The binder, an antibody Fv, covers a surface of a phage protein made mostly of strands and the short loops beside them, where hydrophobic side chains lie among charged ones. All structures and binding outcomes here come from prediction, not from experiment.

Target sequence: MKKVIVFFNSESAVVVSVMKSITTIIREYPNGEKAHLQIMSAGFPSLTGDHKIVHVASDRDVTSEEIIAAASKLFK

Starting design: VH: EVQLQESGPSLVKPSQTLSLTCSVTGDSITSDFWNWIRKFPGNKLEYMGYIGSSGGAIYNPSLKSRISITRDTSKNQYYLQLNSVTTEDTATYYCARQDEYTGMDYWGQGTTLTVSS VL: DVLMTQTPLSLPVSLGDQASISCRSSQSYKSPFLPPRDEWYLQKPGQSPKLLIYKHEIYDSGVPDRFSGSGSGTDFTLKISRVEAEDLGVYYCFQDQRTRQTFGAGTKLELK

Modelled complex:
Amino acid sequence: MKKVIVFFNSESAVVVSVMKSITTIIREYPNGEKAHLQIMSAGFPSLTGDHKIVHVASDRDVTSEEIIAAASKLFK
Amino acid sequence: EVQLQESGPSLVKPSQTLSLTCSVTGDSITSDFWNWIRKFPGNKLEYMGYIGSSGGAIYNPSLKSRISITRDTSKNQYYLQLNSVTTEDTATYYCARQDEYTGMDYWGQGTTLTVSS
Amino acid sequence: DVLMTQTPLSLPVSLGDQASISCRSSQSYKSPFLPPRDEWYLQKPGQSPKLLIYKHEIYDSGVPDRFSGSGSGTDFTLKISRVEAEDLGVYYCFQDQRTRQTFGAGTKLELK
Repeated sequence: MKKVIVFFNSESAVVVSVMKSITTIIREYPNGEKAHLQIMSAGFPSLTGDHKIVHVASDRDVTSEEIIAAASKLFK
Repeated sequence: EVQLQESGPSLVKPSQTLSLTCSVTGDSITSDFWNWIRKFPGNKLEYMGYIGSSGGAIYNPSLKSRISITRDTSKNQYYLQLNSVTTEDTATYYCARQDEYTGMDYWGQGTTLTVSS
Repeated sequence: DVLMTQTPLSLPVSLGDQASISCRSSQSYKSPFLPPRDEWYLQKPGQSPKLLIYKHEIYDSGVPDRFSGSGSGTDFTLKISRVEAEDLGVYYCFQDQRTRQTFGAGTKLELK
């Protein structure tokens, strides 16, 4: 299992757990249209001690600062 | 285990409305994406549309003037309505589920509908 | 409107042959955040279509490893390394986008 931070439809970020083989998370906009959110991976050496991989799926460009903030809040 | 089953008439006359039901067990239609597909004589597939977890429906533009996809969450069923049919609507009709991660992974066995005078 | 061009339409093979089936989408996808999904389905006589591959190289449960997918949103390919009798049938490519879902015309994989 891997945890993925989801940024979607300008809503607050959430975390989902998915099988490691999953590469896309499908979401639905309010109008019924689909969003195929590609799972991206990034390494953050200072995030939680040793090198950690953070998985992100987003319908928009997100900064490293946004990712770190969401990870700190949602990974308890 | 997710199962889908199509039901409805096997014969419809031209200009009438085609109505089909997909009955779903093993999953709730309030989640995931619920699709209609048809296969014409000659093995061509046409994607018709879906109804999503929100209850919003998205249609193939070539059918948009004639198609309606609806649901009844209390019966765990979703429906296809196609107006003003012609013999060109003769096909095998399938319902299919797509979850949030994969393609259309569960299909009904299909129901053949003939449009004939 | 999106046109899916699937080639070939008929592919006669001998058992053990390598087979390759290609699809081309007329739509250029411009968003790096919302890519289309490319999928392959197989329909055997008397059966419903079965999902084989979604997202290039992701296999559905029970799909043999002799099947592989490759390509991008405008061109994608299904390969079978060694055709077996159970692989015969009609293959359909499928592209799922935000507002558009389209099947290719199908490729009949059949014995020579």

Numbering runs sequentially along each chain, not by an antibody scheme. Binder residues are marked VH or VL, and unmarked residues belong to the target.

## Variant 1: VH 102 and VL 96

VH Thr102 to Phe in CDR-H3 is paired with VL Asp96 to Asn in CDR-L3. The threonine grazes Ile26, while the aspartate forms a salt bridge with Lys34 and hydrogen-bonds to His36. The variant ranks far lower than the starting design and yields no reliable pose. Lost charge pairing or added bulk could be responsible.

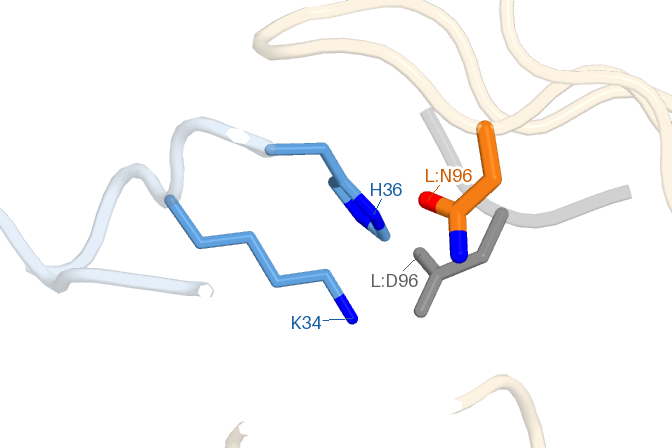
VL Asp96 to Asn beside Lys34 and His36, with the old side chain gray, the new one orange and target residues blue. Here and below, any dashes link polar atoms that lie close in one sampled model; the text goes by what most predictions agree on, which may be fewer bonds.

## Variant 2: VL 37

VL Arg37 to Leu replaces a CDR-L1 residue lying against Ile26 and His36. This ranks higher and becomes the best design so far. The leucine keeps the His36 contact. The arginine had no salt bridge, so a compact, uncharged side chain probably suits this partly hydrophobic spot better.

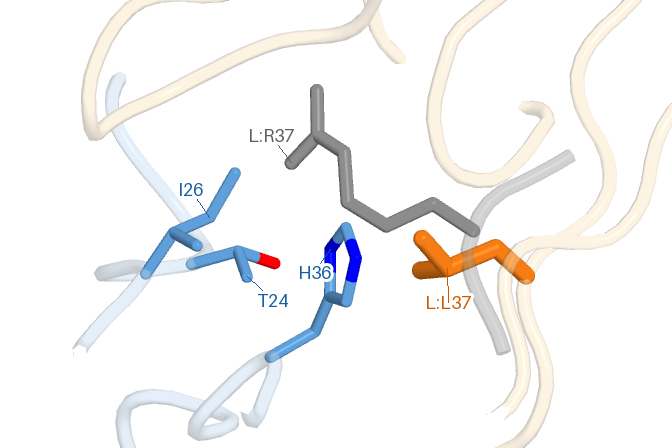
VL Arg37 to Leu, with Thr24, Ile26 and His36.

## Variant 3: VH 50

VH Tyr50 to Asn removes a CDR-H2 ring that rests on Lys34 and hydrogen-bonds to the Gly32 backbone. The ranking falls steeply. Asparagine only brushes Lys34 and seems too short to supply either interaction.

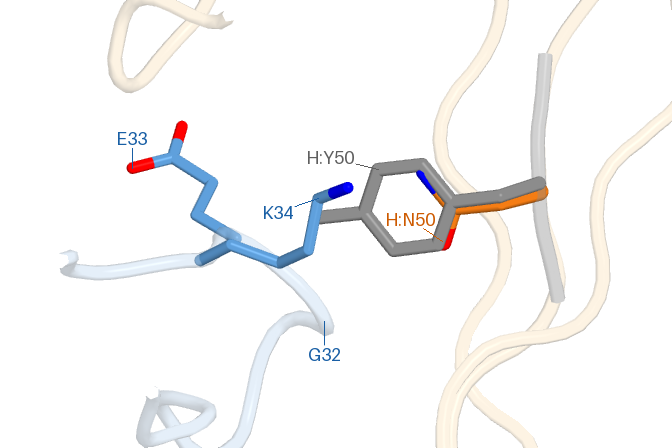
VH Tyr50 to Asn, with Gly32, Glu33 and Lys34.

## Variant 4: VH 101

In CDR-H3, VH Tyr101 to Arg changes the residue covering Val18, Ile22 and Ile25. The result ranks far lower. Arginine retains only Ile22, and its charged, flexible side chain is likely a poor cover for this hydrophobic patch.

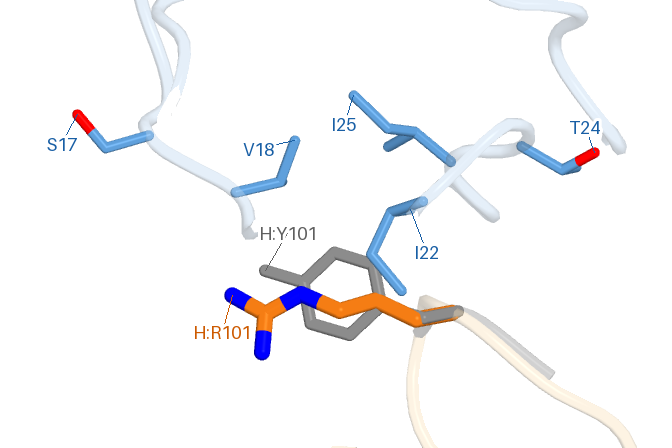
VH Tyr101 to Arg, with Val18, Ile22, Thr24 and Ile25.

## Variant 5: VH 100 and VL 96

VH Glu100 to Ser accompanies VL Asp96 to Ser. The glutamate, in CDR-H3, pairs with Arg27 and makes a backbone-to-backbone hydrogen bond with Ile26; the aspartate engages Lys34 and His36. Together they rank far lower. Hydrogen bonds to Ile26 and His36 survive, and CDR-L1 gains contacts, but both salt bridges vanish. Either loss could matter.

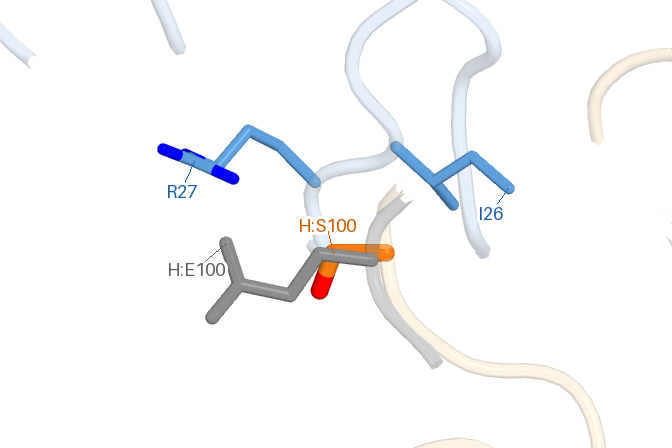
VH Glu100 to Ser, with Ile26 and Arg27.

## Variant 6: VH 53 and VL 32

This variant combines VH Ser53 to Asp with VL Pro32 to Thr. The CDR-H2 serine hydrogen-bonds to Glu28 through both backbone and side chain, whereas the proline has no lasting target contact. It ranks much lower. The aspartate keeps only the backbone bond and brings a negative charge up to Glu28. Repulsion is plausible, though the threonine, also out of contact, might alter its loop.

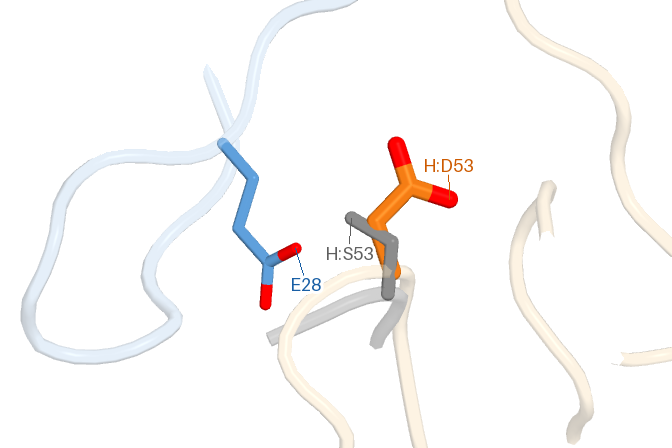
VH Ser53 to Asp, with Glu28.

## Variant 7: VH 56 and VL 34

VH Gly56 to Ser in CDR-H2 comes with VL Leu34 to Asn in CDR-L1. The glycine skims Glu28, and the leucine sits against Leu37 and Asp59. The pair ranks higher, and both are carried forward.

The asparagine hydrogen-bonds to the backbone of Lys34 and His36 and contacts Ala35, while VL Lys55 gains a bond to Thr23. The serine only grazes Glu28 and the Pro30 to Gly32 turn. An amide satisfying exposed strand backbone is an attractive explanation, but neither replacement is tested alone.

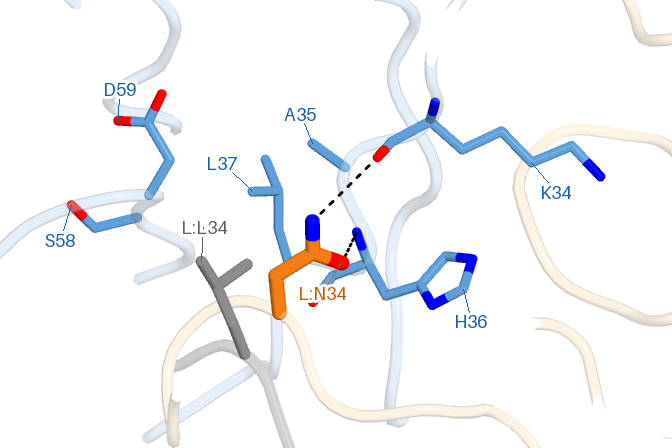
VL Leu34 to Asn, with Lys34, Ala35, His36, Leu37 and Asp59.

## Variant 8: VL 37 and VL 96

VL Leu37 to Tyr and VL Asp96 to Pro alter two neighbors of His36. The leucine also touches Ile26, and the aspartate pairs with Lys34. This ranks far below the best design so far. Both new residues contact His36, but the salt bridge is gone, as are the bonds from VL Asn34 to Lys34 and VL Pro35 to His36. New backbone bonds elsewhere apparently cannot compensate.

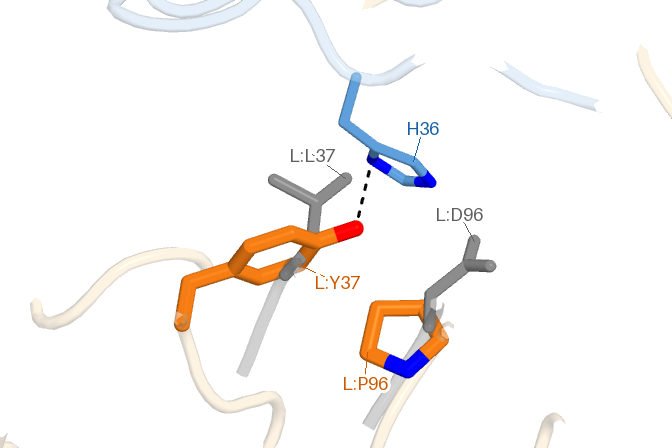
VL Leu37 to Tyr and VL Asp96 to Pro near His36, with the old binder laid onto the new pose.

## Variant 9: VH 52

VH Gly52 to Glu adds a side chain where CDR-H2 lightly meets Glu28. The variant ranks far lower, with no dependable pose. Crowding and repulsion from Glu28 are both plausible causes.

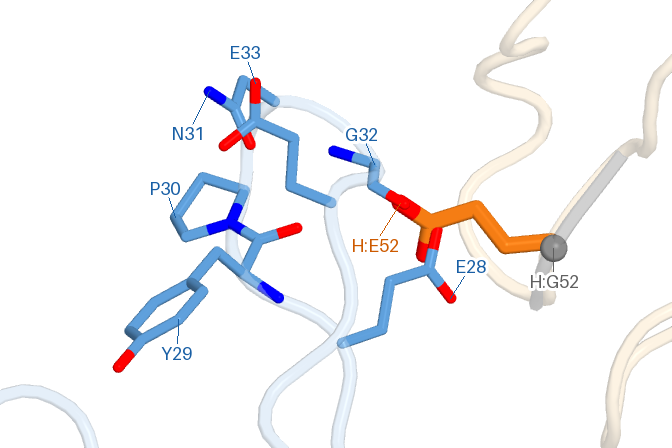
VH Gly52 to Glu, laid onto the earlier design's pose beside Glu28 through Glu33.

## Variant 10: VH 54 and VL 54

VH Ser54 to Arg is joined by VL Tyr54 to Trp. The CDR-H2 serine hydrogen-bonds to Glu28, and the framework tyrosine brushes Thr24 and Ile26. The ranking is essentially unchanged, and neither is kept. Arginine lies along Glu28, Tyr29 and Pro30, bonding to the backbone of the first two. Tryptophan meets Thr24, while VL Leu37 leaves Ile26. The gains may simply offset the losses.

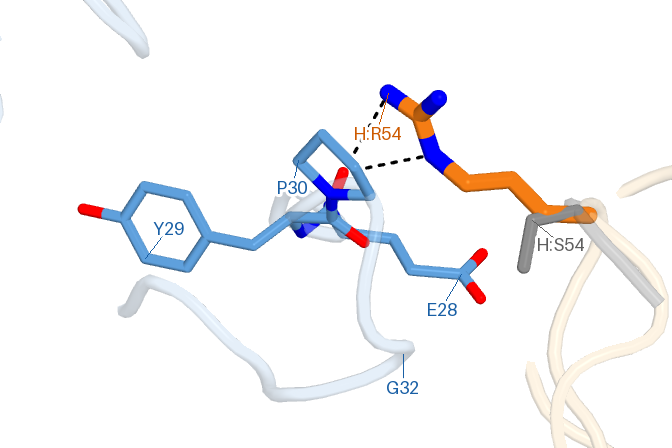
VH Ser54 to Arg, with Glu28, Tyr29, Pro30 and Gly32.

## Variant 11: VH 50 and VL 54

VH Tyr50 to Ile and VL Tyr54 to Pro remove two rings, one engaging Gly32 and Lys34, the other skimming Thr24 and Ile26. The design drops far lower in rank, and no trustworthy pose emerges. Losing VH Tyr50 is already known to hurt the prediction, and proline may also distort the framework.

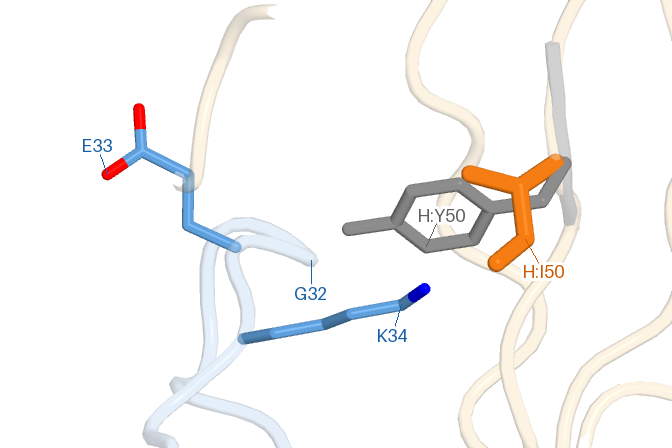
VH Tyr50 to Ile, laid onto the earlier design's pose beside Gly32, Glu33 and Lys34.

## Variant 12: VH 50 and VH 52

VH Tyr50 to Phe removes the hydroxyl bonded to Gly32, and VH Gly52 to Ala adds a methyl beside Glu28. The combination ranks lower. The ring still rests on Lys34, but its hydrogen bond is gone. Alanine contacts Glu28, and VH Ser53 loses its backbone bond there. Both the hydroxyl and the room left by glycine may count.

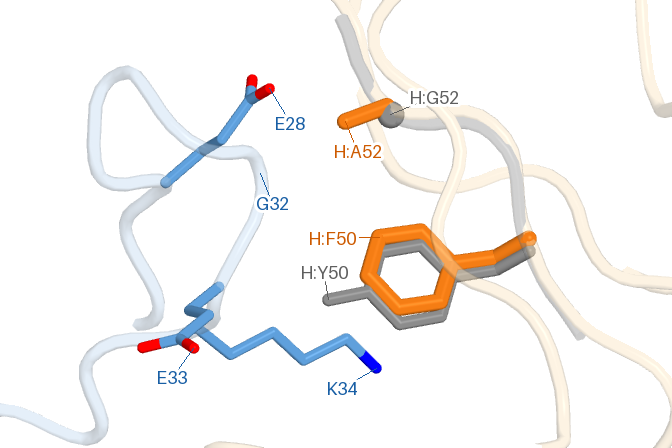
VH Tyr50 to Phe and VH Gly52 to Ala, with Glu28, Gly32, Glu33 and Lys34.

## Variant 13: VH 33 and VH 56

VH Phe33 to Pro in CDR-H1 is made with VH Ser56 to Asn. The phenylalanine spans Ile26, Glu28 and Lys34, while the serine grazes the Pro30 turn. A far lower ranking follows. Proline misses Ile26, asparagine bonds to the Pro30 backbone, and VH Ser54 trades its Glu28 bonds for one to Pro30. Reduced packing and a shifted CDR-H2 could both contribute.

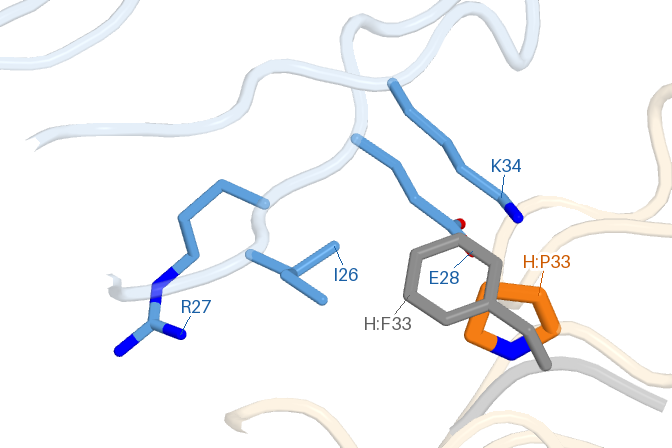
VH Phe33 to Pro, with Ile26, Arg27, Glu28 and Lys34.

## Variant 14: VL 35 and VL 99

Here VL Pro35 to Phe meets VL Thr99 to Val. The CDR-L1 proline touches Gln38 and bonds through its backbone to His36; the CDR-L3 threonine just reaches Glu33. The variant ranks about level and is not kept. The side-chain contacts fade, but the backbone bond persists, perhaps the more useful interaction.

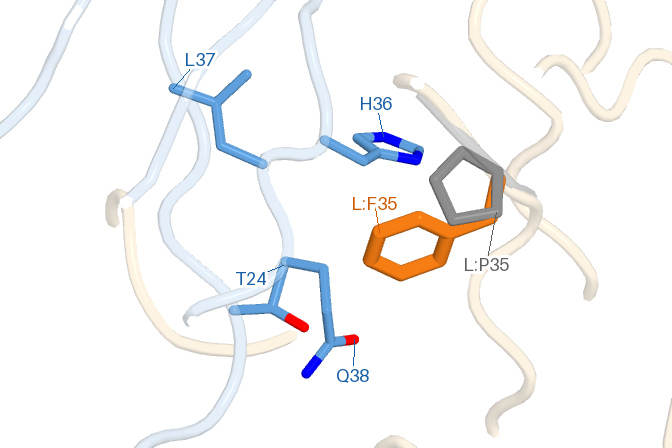
VL Pro35 to Phe, with Thr24, His36, Leu37 and Gln38.

## Variant 15: VH 100 and VL 54

VH Glu100 to Leu replaces the partner of Arg27, and VL Tyr54 to Phe trims the ring near Thr24 and Ile26. The ranking barely moves, so the best design so far stands. Leucine preserves the Ile26 backbone bond, phenylalanine contacts Thr24 and His36, and VL Asn34 loses its Lys34 bond. The Arg27 salt bridge appears dispensable, which points suspicion in variant 5 toward VL Asp96.

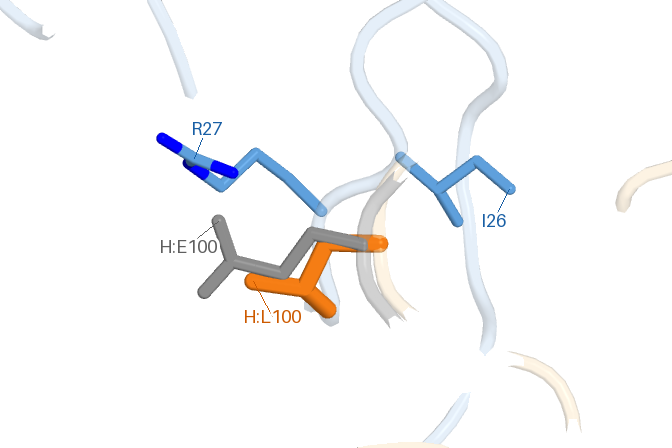
VH Glu100 to Leu, with Ile26 and Arg27.

## Variant 16: VH 100 and VL 97

VH Glu100 to Tyr is combined with VL Gln97 to Ser in CDR-L3. The glutamate engages Arg27 and the Ile26 backbone, and the glutamine brushes His36. This ranks higher, and both are kept. Tyrosine retains just the backbone bond, serine still only brushes His36, and VL Leu37 loses Ile26. These contacts do not explain the gain.

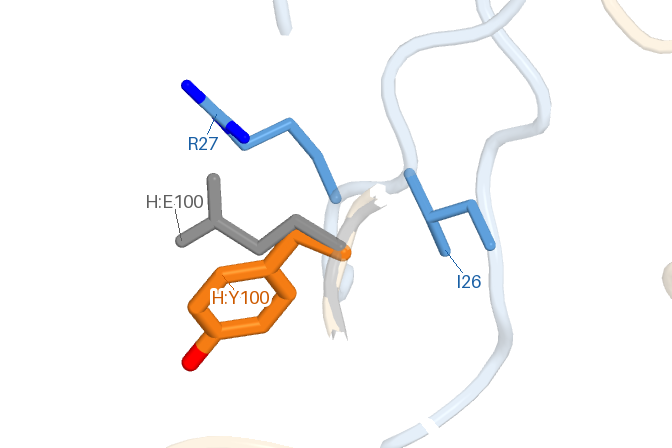
VH Glu100 to Tyr, with Ile26 and Arg27.

## The resulting design

Variant 16 is the best overall, ranking far higher than the start with a confidently predicted interface. It carries VH Gly56 to Ser, VH Glu100 to Tyr, VL Leu34 to Asn, VL Arg37 to Leu and VL Gln97 to Ser.

Final design: VH: EVQLQESGPSLVKPSQTLSLTCSVTGDSITSDFWNWIRKFPGNKLEYMGYIGSSGSAIYNPSLKSRISITRDTSKNQYYLQLNSVTTEDTATYYCARQDYYTGMDYWGQGTTLTVSS VL: DVLMTQTPLSLPVSLGDQASISCRSSQSYKSPFNPPLDEWYLQKPGQSPKLLIYKHEIYDSGVPDRFSGSGSGTDFTLKISRVEAEDLGVYYCFQDSRTRQTFGAGTKLELK

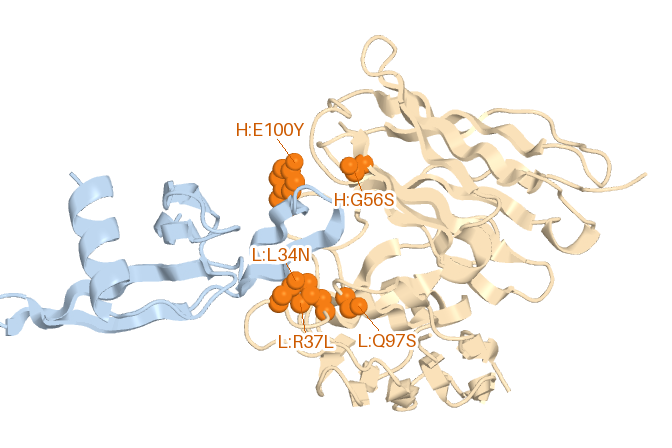
The whole final complex, with the target pale blue, the binder pale orange and side chains that differ from the start as orange spheres.

## What the target wants

The predictions favor aromatic cover: VH Tyr101 over Val18, Ile22 and Ile25, VH Tyr50 against Lys34 with its hydroxyl reaching Gly32, and probably VH Phe33 across Ile26. Near His36, they prefer leucine to arginine at VL 37.

Paired replacements give less certain support for an acidic VL 96 facing Lys34, an amide at VL 34 bonding to the target backbone, and a neutral hydrogen-bonding VH 53 beside Glu28. VH 100 and VL 35 keep their backbone bonds with varied side chains, and the Arg27 salt bridge seems optional.

The predictions argue against acidic residues near Glu28, added bulk at VH 52, positive charge on the hydrophobic patch, and shrinking the rings at VH 33 and VH 50.